Side-chain recognition between a nanobody and a DUF2141 protein

The target was a DUF2141 domain-containing protein from Phyllobacteriaceae, and the sequence used may represent one domain of it.

Target sequence: MKRTALGLALLLPVTTAHAGDLVVEVSGLRNNQGSLALCVTADPAGFPGCNKAATQRVIPAAQARRPITFPNLPAGTYAVAVIHDENNNGKLDTNFVGIPKEGIAVSNNAVPKFSAPKFRDAGFVLGKQRVTQRVRVVYW

The site combined strands bearing Ala37, Leu38, Cys39, Gln56, Val58, Ala81, Val82, Ile83 and Asp85 with two loop segments, Pro48 to Ala53 and Asn87 to Asp93. The binder was a nanobody of 114 residues, numbered sequentially rather than by an antibody scheme.

Starting nanobody: DVQLQESGGGLVQAGGSLRLSCAASGSLSSGQAVGWWRQAPGKEREFVARILHGGDTNLADSVKGRFTISIDSAENTLALQMNRLKPEDTAVYYCFAGFFTEYWGQGTQVTVSS

Folding the sequences together gives this model.
């Protein structure tokens, strides 16, 4: 009869931010040439640009049939922008009036016909559950 | 966010070499393409070369085999080695970072005399 062993559970403060995985599935490429550039942002002021993006990725267009996973993103409202850089020059080519010559996609397929995409239309909530964004590339 | 400053331009005889450098202030992300464009008098700006963070490169057909692009991530600098220069390479050369937000340097003059 002496002393119960005290199981002191080590209570580390775990700041488990709500975090989830984003999966992007891209369709509608008119060819497999060049690269896809992907931007995942939670900053409305940076969309469809990519200033202060949560994460970015560049992959060969030939690999675009595979889902693209952005793991462990903090909870929040995000938008995704995709550029198909067909000629591999590292920029989105446009005509004189600013209309893209190359393909683009955004989350929720919210590509307007006559204006830049808007964060409020492309935005989606990411919490703990995985979100899949199925985006279709649009060309002009 | 990112400022690009070119150096290394100048006058060189045809057949000569030059090395351009571009210093970046600020962080270049792994999702950006960095590279070089050039503009000859009276012409549109044209693509020269770009490199992705993973080392994948692409060069314009007119410079393949003569120009080499490289990046030093530790120094946050981009370089263009230009060999066997021709008079038609005469242009202002711009350092560039894309895709989504574009950053351009001020340009550096390269003049190739015949």
């Amino acid at each position: 009869m002496k002393r119960t062993a005290l199981g002191l559970a080590l209570l580390l403060p775990v700041t488990t931010a709500h975090a989830g995985d984003l999966v992007v599935e891209v369709s509608g490429l008119r060819n497999n040439q060049g690269s896809l550039a992907l931007c995942v942002t939670a900053d409305p002021a940076g969309f469809p640009g990519c200033n202060k993006a949560a994460t970015q990725r560049v992959i060969p267009a030939a690999q675009a049939r595979r889902p693209i996973t952005f793991p462990n993103l903090p909870a929040g409202t995000y938008a995704v922008a995709v550029i198909h850089d067909e000629n591999n020059n590292g920029k989105l080519d446009t005509n004189f009036v600013g209309i893209p010559k190359e393909g683009i996609a955004v989350s929720n397929n919210a590509v307007p016909k006559f204006s830049a995409p808007k964060f409020r239309d492309a935005g989606f909530v990411l919490g703990k559950q995985r979100v899949t964004q199925r985006v279709r590339v649009v060309y002009w | 966010d990112v400022q690009l400053q070119e150096s290394g331009g100048g006058l060189v005889q045809a057949g000569g070499s030059l090395r351009l450098s571009c210093a970046a202030s600020g962080s270049l992300s792994s999702g950006q393409a960095v590279g070089w464009w050039r503009q000859a008098p009276g012409k549109e700006r044209e693509f020269v070369a770009r490199i992705l963070h993973g080392g994948d490169t692409n060069l314009a057909d007119s410079v393949k085999g003569r120009f080499t692009i490289s990046i030093d991530s530790a120094e946050n600098t981009l370089a263009l080695q230009m060999n066997r220069l021709k008079p038609e390479d005469t242009a202002v050369y711009y350092c560039f970072a894309g895709f989504f937000t574009e950053y351009w340097g001020q340009g550096t003059q390269v003049t190739v005399s015949s």

All structures and outcomes here came from a predictive model, not from experiment, and real binding may differ. Each round edited the best design so far, called the template, and was judged against it.

Round 1. The edit S30Y placed a large aromatic residue in CDR1, where Ser30 had only grazed the target's Gln56. The variant was expected to be a weaker binder, and the template was kept. The model could not place the variant reliably on the target, so no contacts were available to explain the loss.

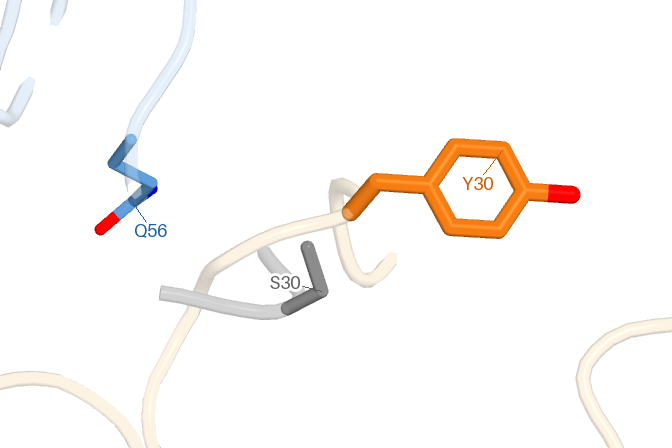
S30Y near the target's Gln56, with the old side chain in gray, the new one in orange and target residues in blue. Only one of the repeated predictions is pictured each time, with dashes for its possible hydrogen bonds; a bond that most other predictions lack is treated as absent in the text.

Round 2. In CDR2, N58Y replaced an asparagine that lay against the target's Asn88 and hydrogen-bonded to its backbone. The result was inferior by the score and was set aside. Its binding geometry was uncertain. Losing the hydrogen bond may have mattered in this particular background.

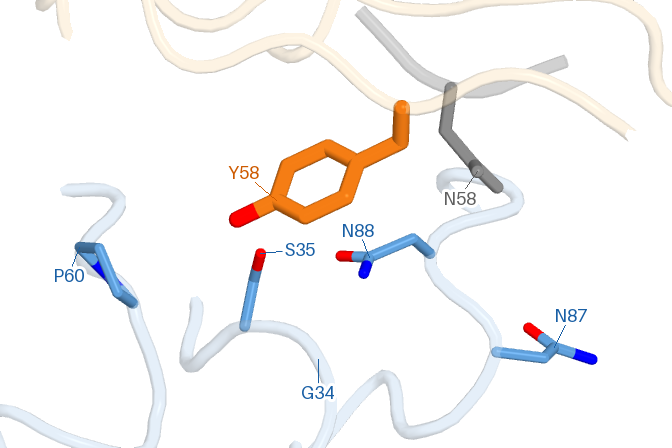
N58Y with the target's Ser35, Pro60, Asn87 and Asn88.

Round 3. S30Y+T101E changed the serine at the edge of the target's Gln56, together with a CDR3 threonine that touched and hydrogen-bonded to the target's Asn51. By the model, this variant was less likely to bind, and it was dropped. No dependable complex emerged. Glutamate put a longer, charged side chain in place of a short hydroxyl-bearing one, but S30Y had been unfavorable alone, so the loss could not be assigned to T101E.

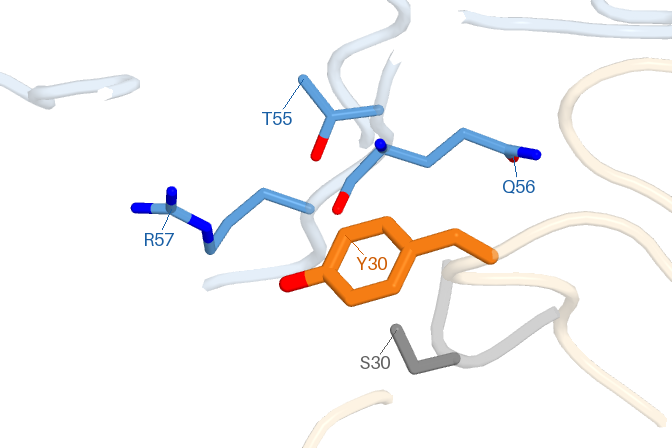
S30Y, with the variant laid onto the template's pose, beside the target's Thr55, Gln56 and Arg57.

Round 4. S29G+R50K altered two polar residues. Ser29 in CDR1 had hydrogen-bonded to the target's Gln56, while Arg50 in CDR2 had rested on the target's Asn88 and Asn89 and hydrogen-bonded to the Asn88 backbone. A weaker binder was expected, so the template stood. The variant had no well-defined position on the target. Glycine lacks a hydroxyl and lysine offers fewer hydrogen-bond donors than arginine, and either difference could have contributed.

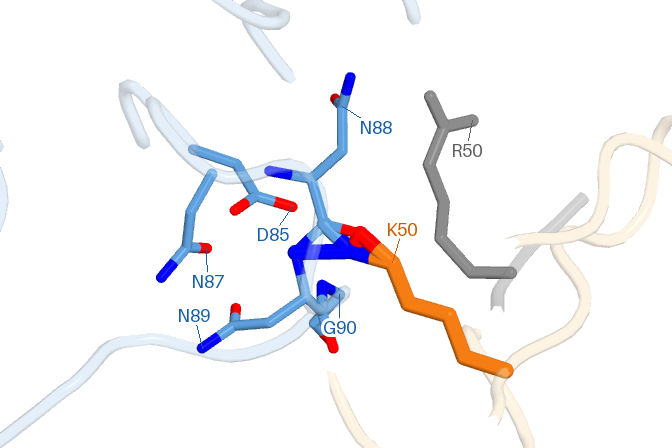
R50K with the target's Asp85 and Asn87 to Gly90.

Round 5. A33V+F96Y enlarged Ala33 in CDR1, which touched the target's Gly90, and Phe96 in CDR3, which lay on the target's Gly90 and Lys91. The pair proved inferior by the score and was discarded. The model did not settle on a binding mode. Because glycine allows a close approach to the backbone, there may have been little room for extra atoms, although neither edit was tested alone.

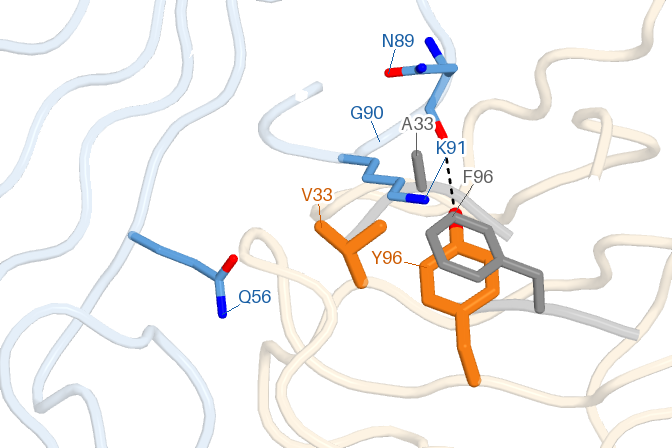
A33V+F96Y with the target's Gln56, Asn89, Gly90 and Lys91.

Round 6. F100L+T101Y changed adjacent CDR3 residues. Phe100 had sat in a largely nonpolar patch formed by the target's Ala37, Leu38, Cys39, Gly49, Cys50, Ala81 and Ile83, and Thr101 had hydrogen-bonded to the target's Asn51. The model rated the variant less likely to bind, and neither edit was kept. Its placement was unreliable. Leucine may have covered the patch poorly, or tyrosine may have been too bulky for the threonine's place.

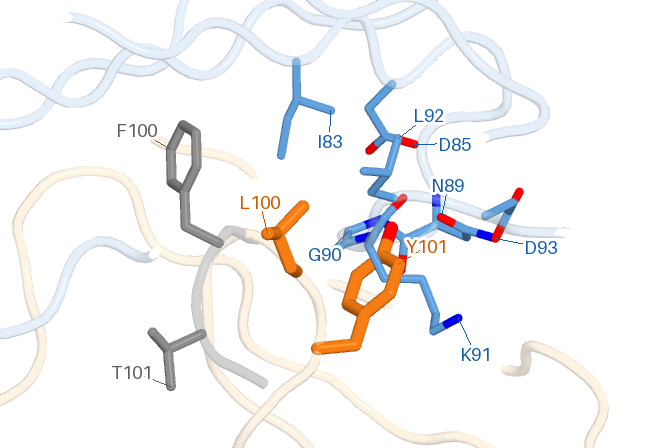
F100L+T101Y, with the variant laid onto the template's pose, and the target's Ile83, Asp85 and Asn89 to Asp93.

Round 7. S30Y+F99Y introduced two tyrosines. Ser30 had scarcely met the target's Gln56, whereas Phe99 in CDR3 had contacted the target's Ala37, Val58, Asp85, Gly90 and Lys91. This variant was expected to be a stronger binder and became the template. Tyr99 kept those contacts, reached the target's Ile83 and formed a hydrogen bond to Asp85, while Tyr30 only brushed Gln56. Comparison with round 1, which carried S30Y alone, pointed to F99Y as the helpful edit. Its hydroxyl probably gave the carboxylate a partner without sacrificing the packing of the ring.

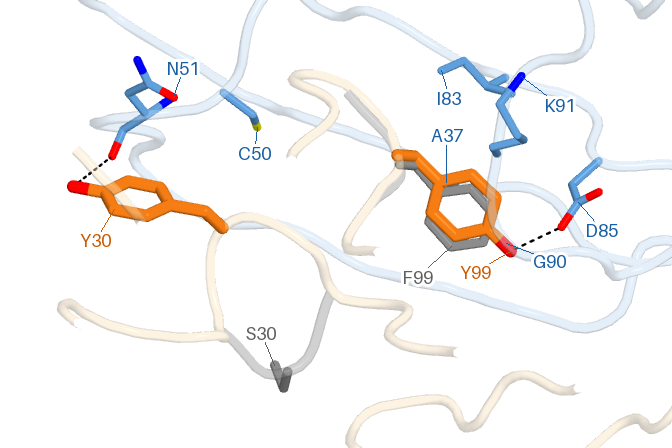
S30Y+F99Y with target residues including Ala37, Ile83, Asp85, Gly90 and Lys91.

Round 8. V34L+N58Y changed Val34 in CDR1, which had no persistent contact with the target, and Asn58, which touched the target's Asn88 and hydrogen-bonded to its backbone. The variant was superior by the score, and both edits were carried forward. Leu34 made no lasting contact either, and Tyr58 lay against Asn88 without the hydrogen bond, so the contacts did not explain the gain. Leucine may have improved the nanobody's internal packing, or the template may now have accommodated Tyr58 better than in round 2.

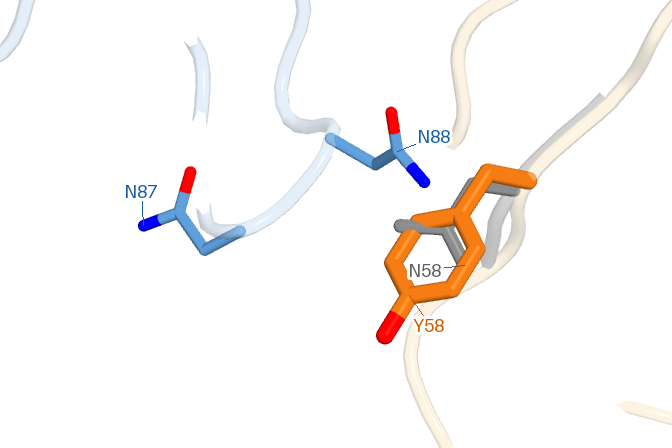
N58Y beside the target's Asn87 and Asn88.

Round 9. Y58A+F100I exchanged two aromatic residues for aliphatic ones. Tyr58 had leaned on the target's Asn88, and Phe100 had occupied the patch around the target's Cys39 and Ile83. By the model, the variant was far less likely to bind, and the template was retained. No trustworthy arrangement of the complex was found. The shorter, branched isoleucine was plausibly a poor substitute for a flat ring, though the alanine may have shared the blame.

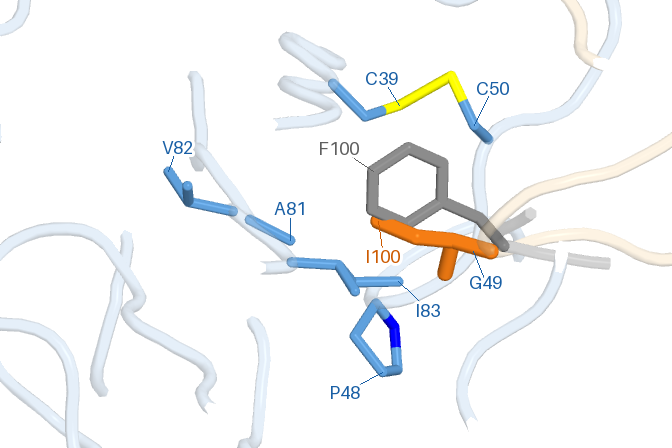
F100I with the target's Cys39, Pro48 to Cys50 and Ala81 to Ile83.

Round 10. Y103N shortened a CDR3 residue that had hydrogen-bonded to the target's Asn51. The variant was about equal by the score, so the template kept Tyr103. Asn103 had no regular partner on the target, and the binder's Gln32 also lost its packing against the target's Gln56 and Val58. These interactions apparently contributed little in this template, perhaps because water could replace the polar ones.

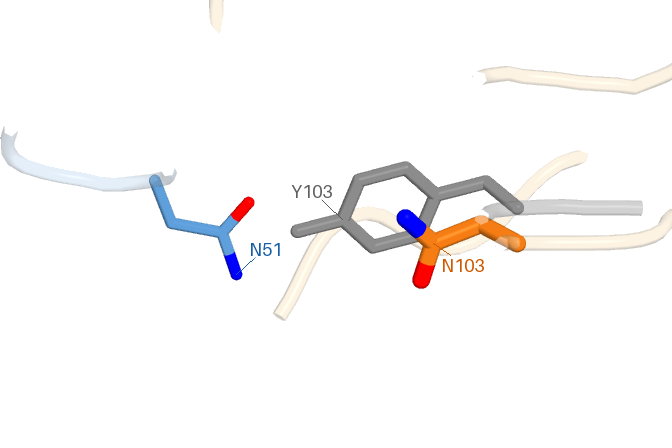
Y103N near the target's Asn51.

Round 11. G31N added a side chain at a CDR1 position that had made no consistent contact with the target. A much stronger binder was expected, and the edit entered the template. Asn31 itself formed no stable contact, but its neighbors gained some. Ser29 made a backbone hydrogen bond with the target's Gln56, and Tyr30 settled against the target's Lys52 and Ala53. Replacing a flexible glycine probably favored a loop shape that presented these residues better.

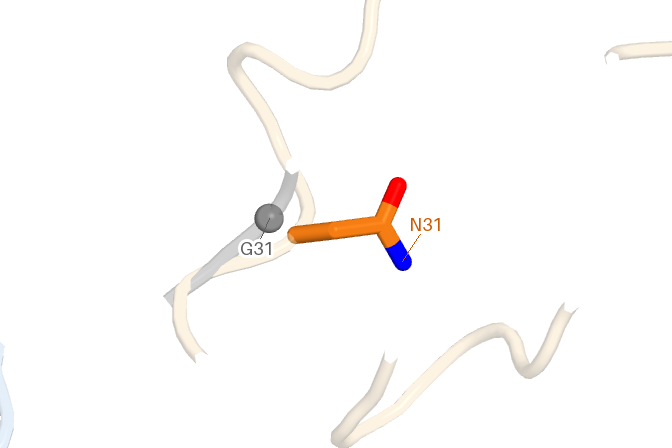
G31N, with no target residue close enough to be drawn.

Round 12. F100L was made alone, replacing the ring that lay on the target's Ala37 to Cys39, Gly49, Cys50 and Ala81 to Ile83. The variant was far inferior by the score and was rejected. Leu100 reached only Gly49 and Ile83. In CDR1, Ser29 lost its backbone hydrogen bond with the target's Gln56, and Tyr30 parted from the target's Ala53. Hydrophobicity alone seemed insufficient, as the broad ring probably both filled the patch and helped to orient the whole nanobody.

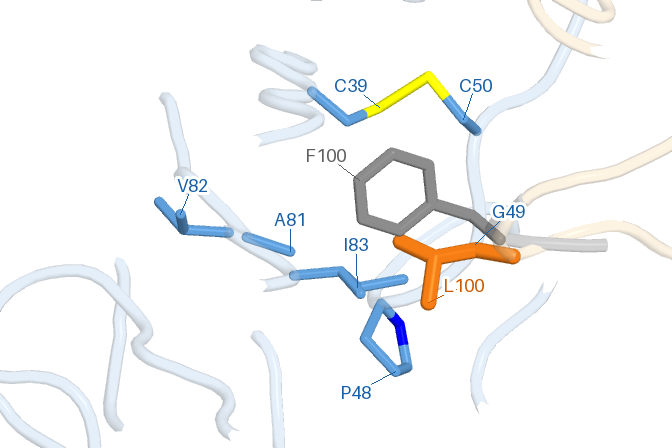
F100L with target residues including Cys39, Gly49, Cys50, Ala81 and Ile83.

Round 13. Y58V put a small branched side chain in place of the CDR2 tyrosine that rested on the target's Asn88. The model found the variant about as likely to bind as the template, which therefore kept Tyr58. Val58 also touched Asn88. This suggested that modest packing sufficed here in this background, with no need for an aromatic ring.

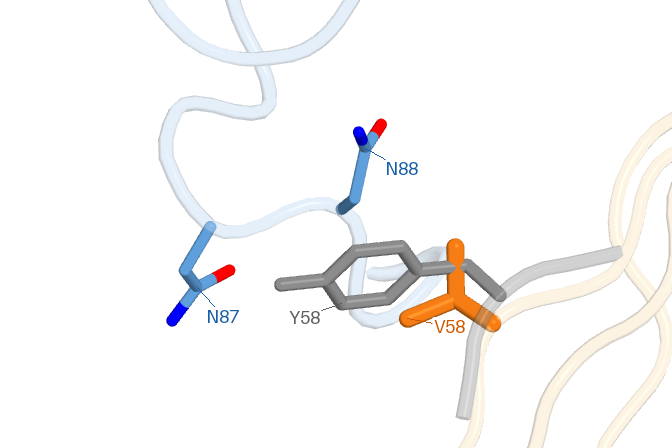
Y58V beside the target's Asn87 and Asn88.

Round 14. A33Q+F100L lengthened the CDR1 alanine next to the target's Gly90 and replaced the phenylalanine in the target's nonpolar patch. The variant was expected to be a much weaker binder and was not adopted. It could not be positioned with confidence. F100L had caused a large loss by itself, so any further cost from crowding Gly90 with glutamine remained unknown.

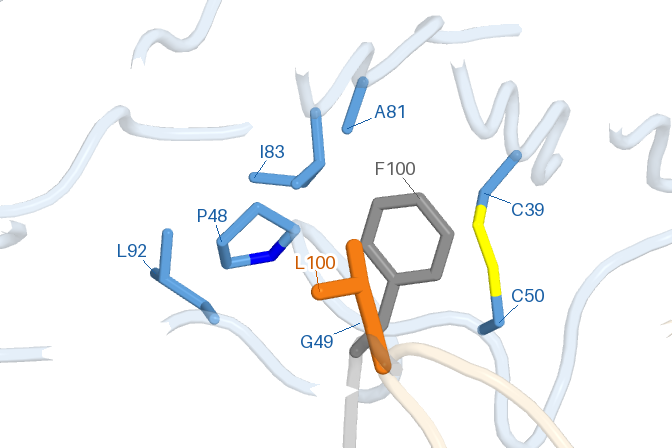
F100L with the target's Cys39, Pro48 to Cys50, Ala81, Ile83 and Leu92.

Round 15. Y30T+F100M replaced Tyr30, which lay along the target's Asn51, Lys52 and Ala53, and Phe100, which spanned the nonpolar patch. Binding was far less likely by the model, and the template stayed unchanged. Thr30 made a backbone hydrogen bond with the target's Gln56 while Ser29 lost its own, and Met100 touched only the target's Pro48 and Ile83. Methionine, like leucine, seemed unable to cover the patch, although the loss of Tyr30's packing may also have counted.

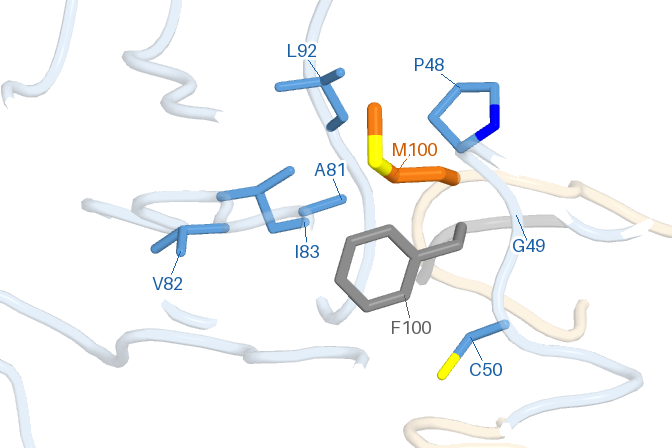
F100M with the target's Pro48 to Cys50, Ala81 to Ile83 and Leu92.

The best design overall was the template from round 11, carrying S30Y+G31N+V34L+N58Y+F99Y. It was expected to be a much stronger binder than the starting nanobody, and its interface was predicted with confidence.

Final nanobody: DVQLQESGGGLVQAGGSLRLSCAASGSLSYNQALGWWRQAPGKEREFVARILHGGDTYLADSVKGRFTISIDSAENTLALQMNRLKPEDTAVYYCFAGYFTEYWGQGTQVTVSS

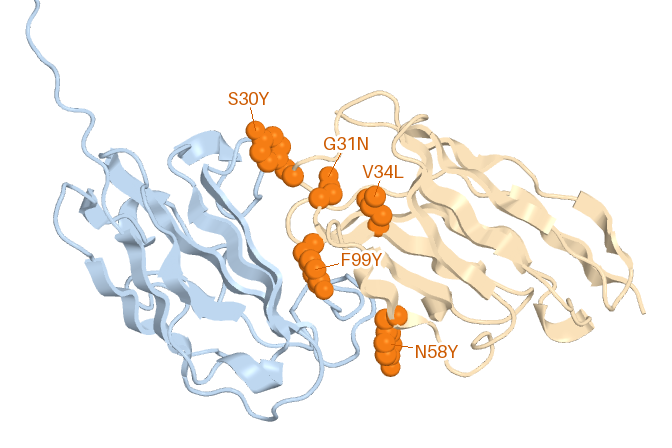
The whole final complex, with the target in pale blue, the binder in pale orange and the side chains that differ from the start as orange spheres.

The predictions favored an interface built on two adjacent aromatic residues in CDR3. Position 100 called for phenylalanine, whose ring spanned the patch around the target's Cys39, Cys50 and Ile83. Position 99 was best served by tyrosine, which combined packing with a hydrogen bond to the target's Asp85. In CDR1, asparagine was preferred to glycine at position 31, apparently because it helped Ser29 and Tyr30 to engage the target's Gln56, Lys52 and Ala53.

Around this center, the binder's Ala33, Trp37, Phe47, Arg50, Phe96 and Trp104 met the target loop from Asn88 to Lys91, and Glu102 formed a salt bridge with Lys91, though none of these was tested alone. Positions 58 and 103 were more tolerant, accepting valine and asparagine respectively in the later templates. The predictions argued most clearly against an aliphatic side chain at position 100. More tentatively, since the evidence came from paired edits, they also discouraged extra bulk facing the target's Gly90 and the replacement of the binder's Ser29 and Arg50.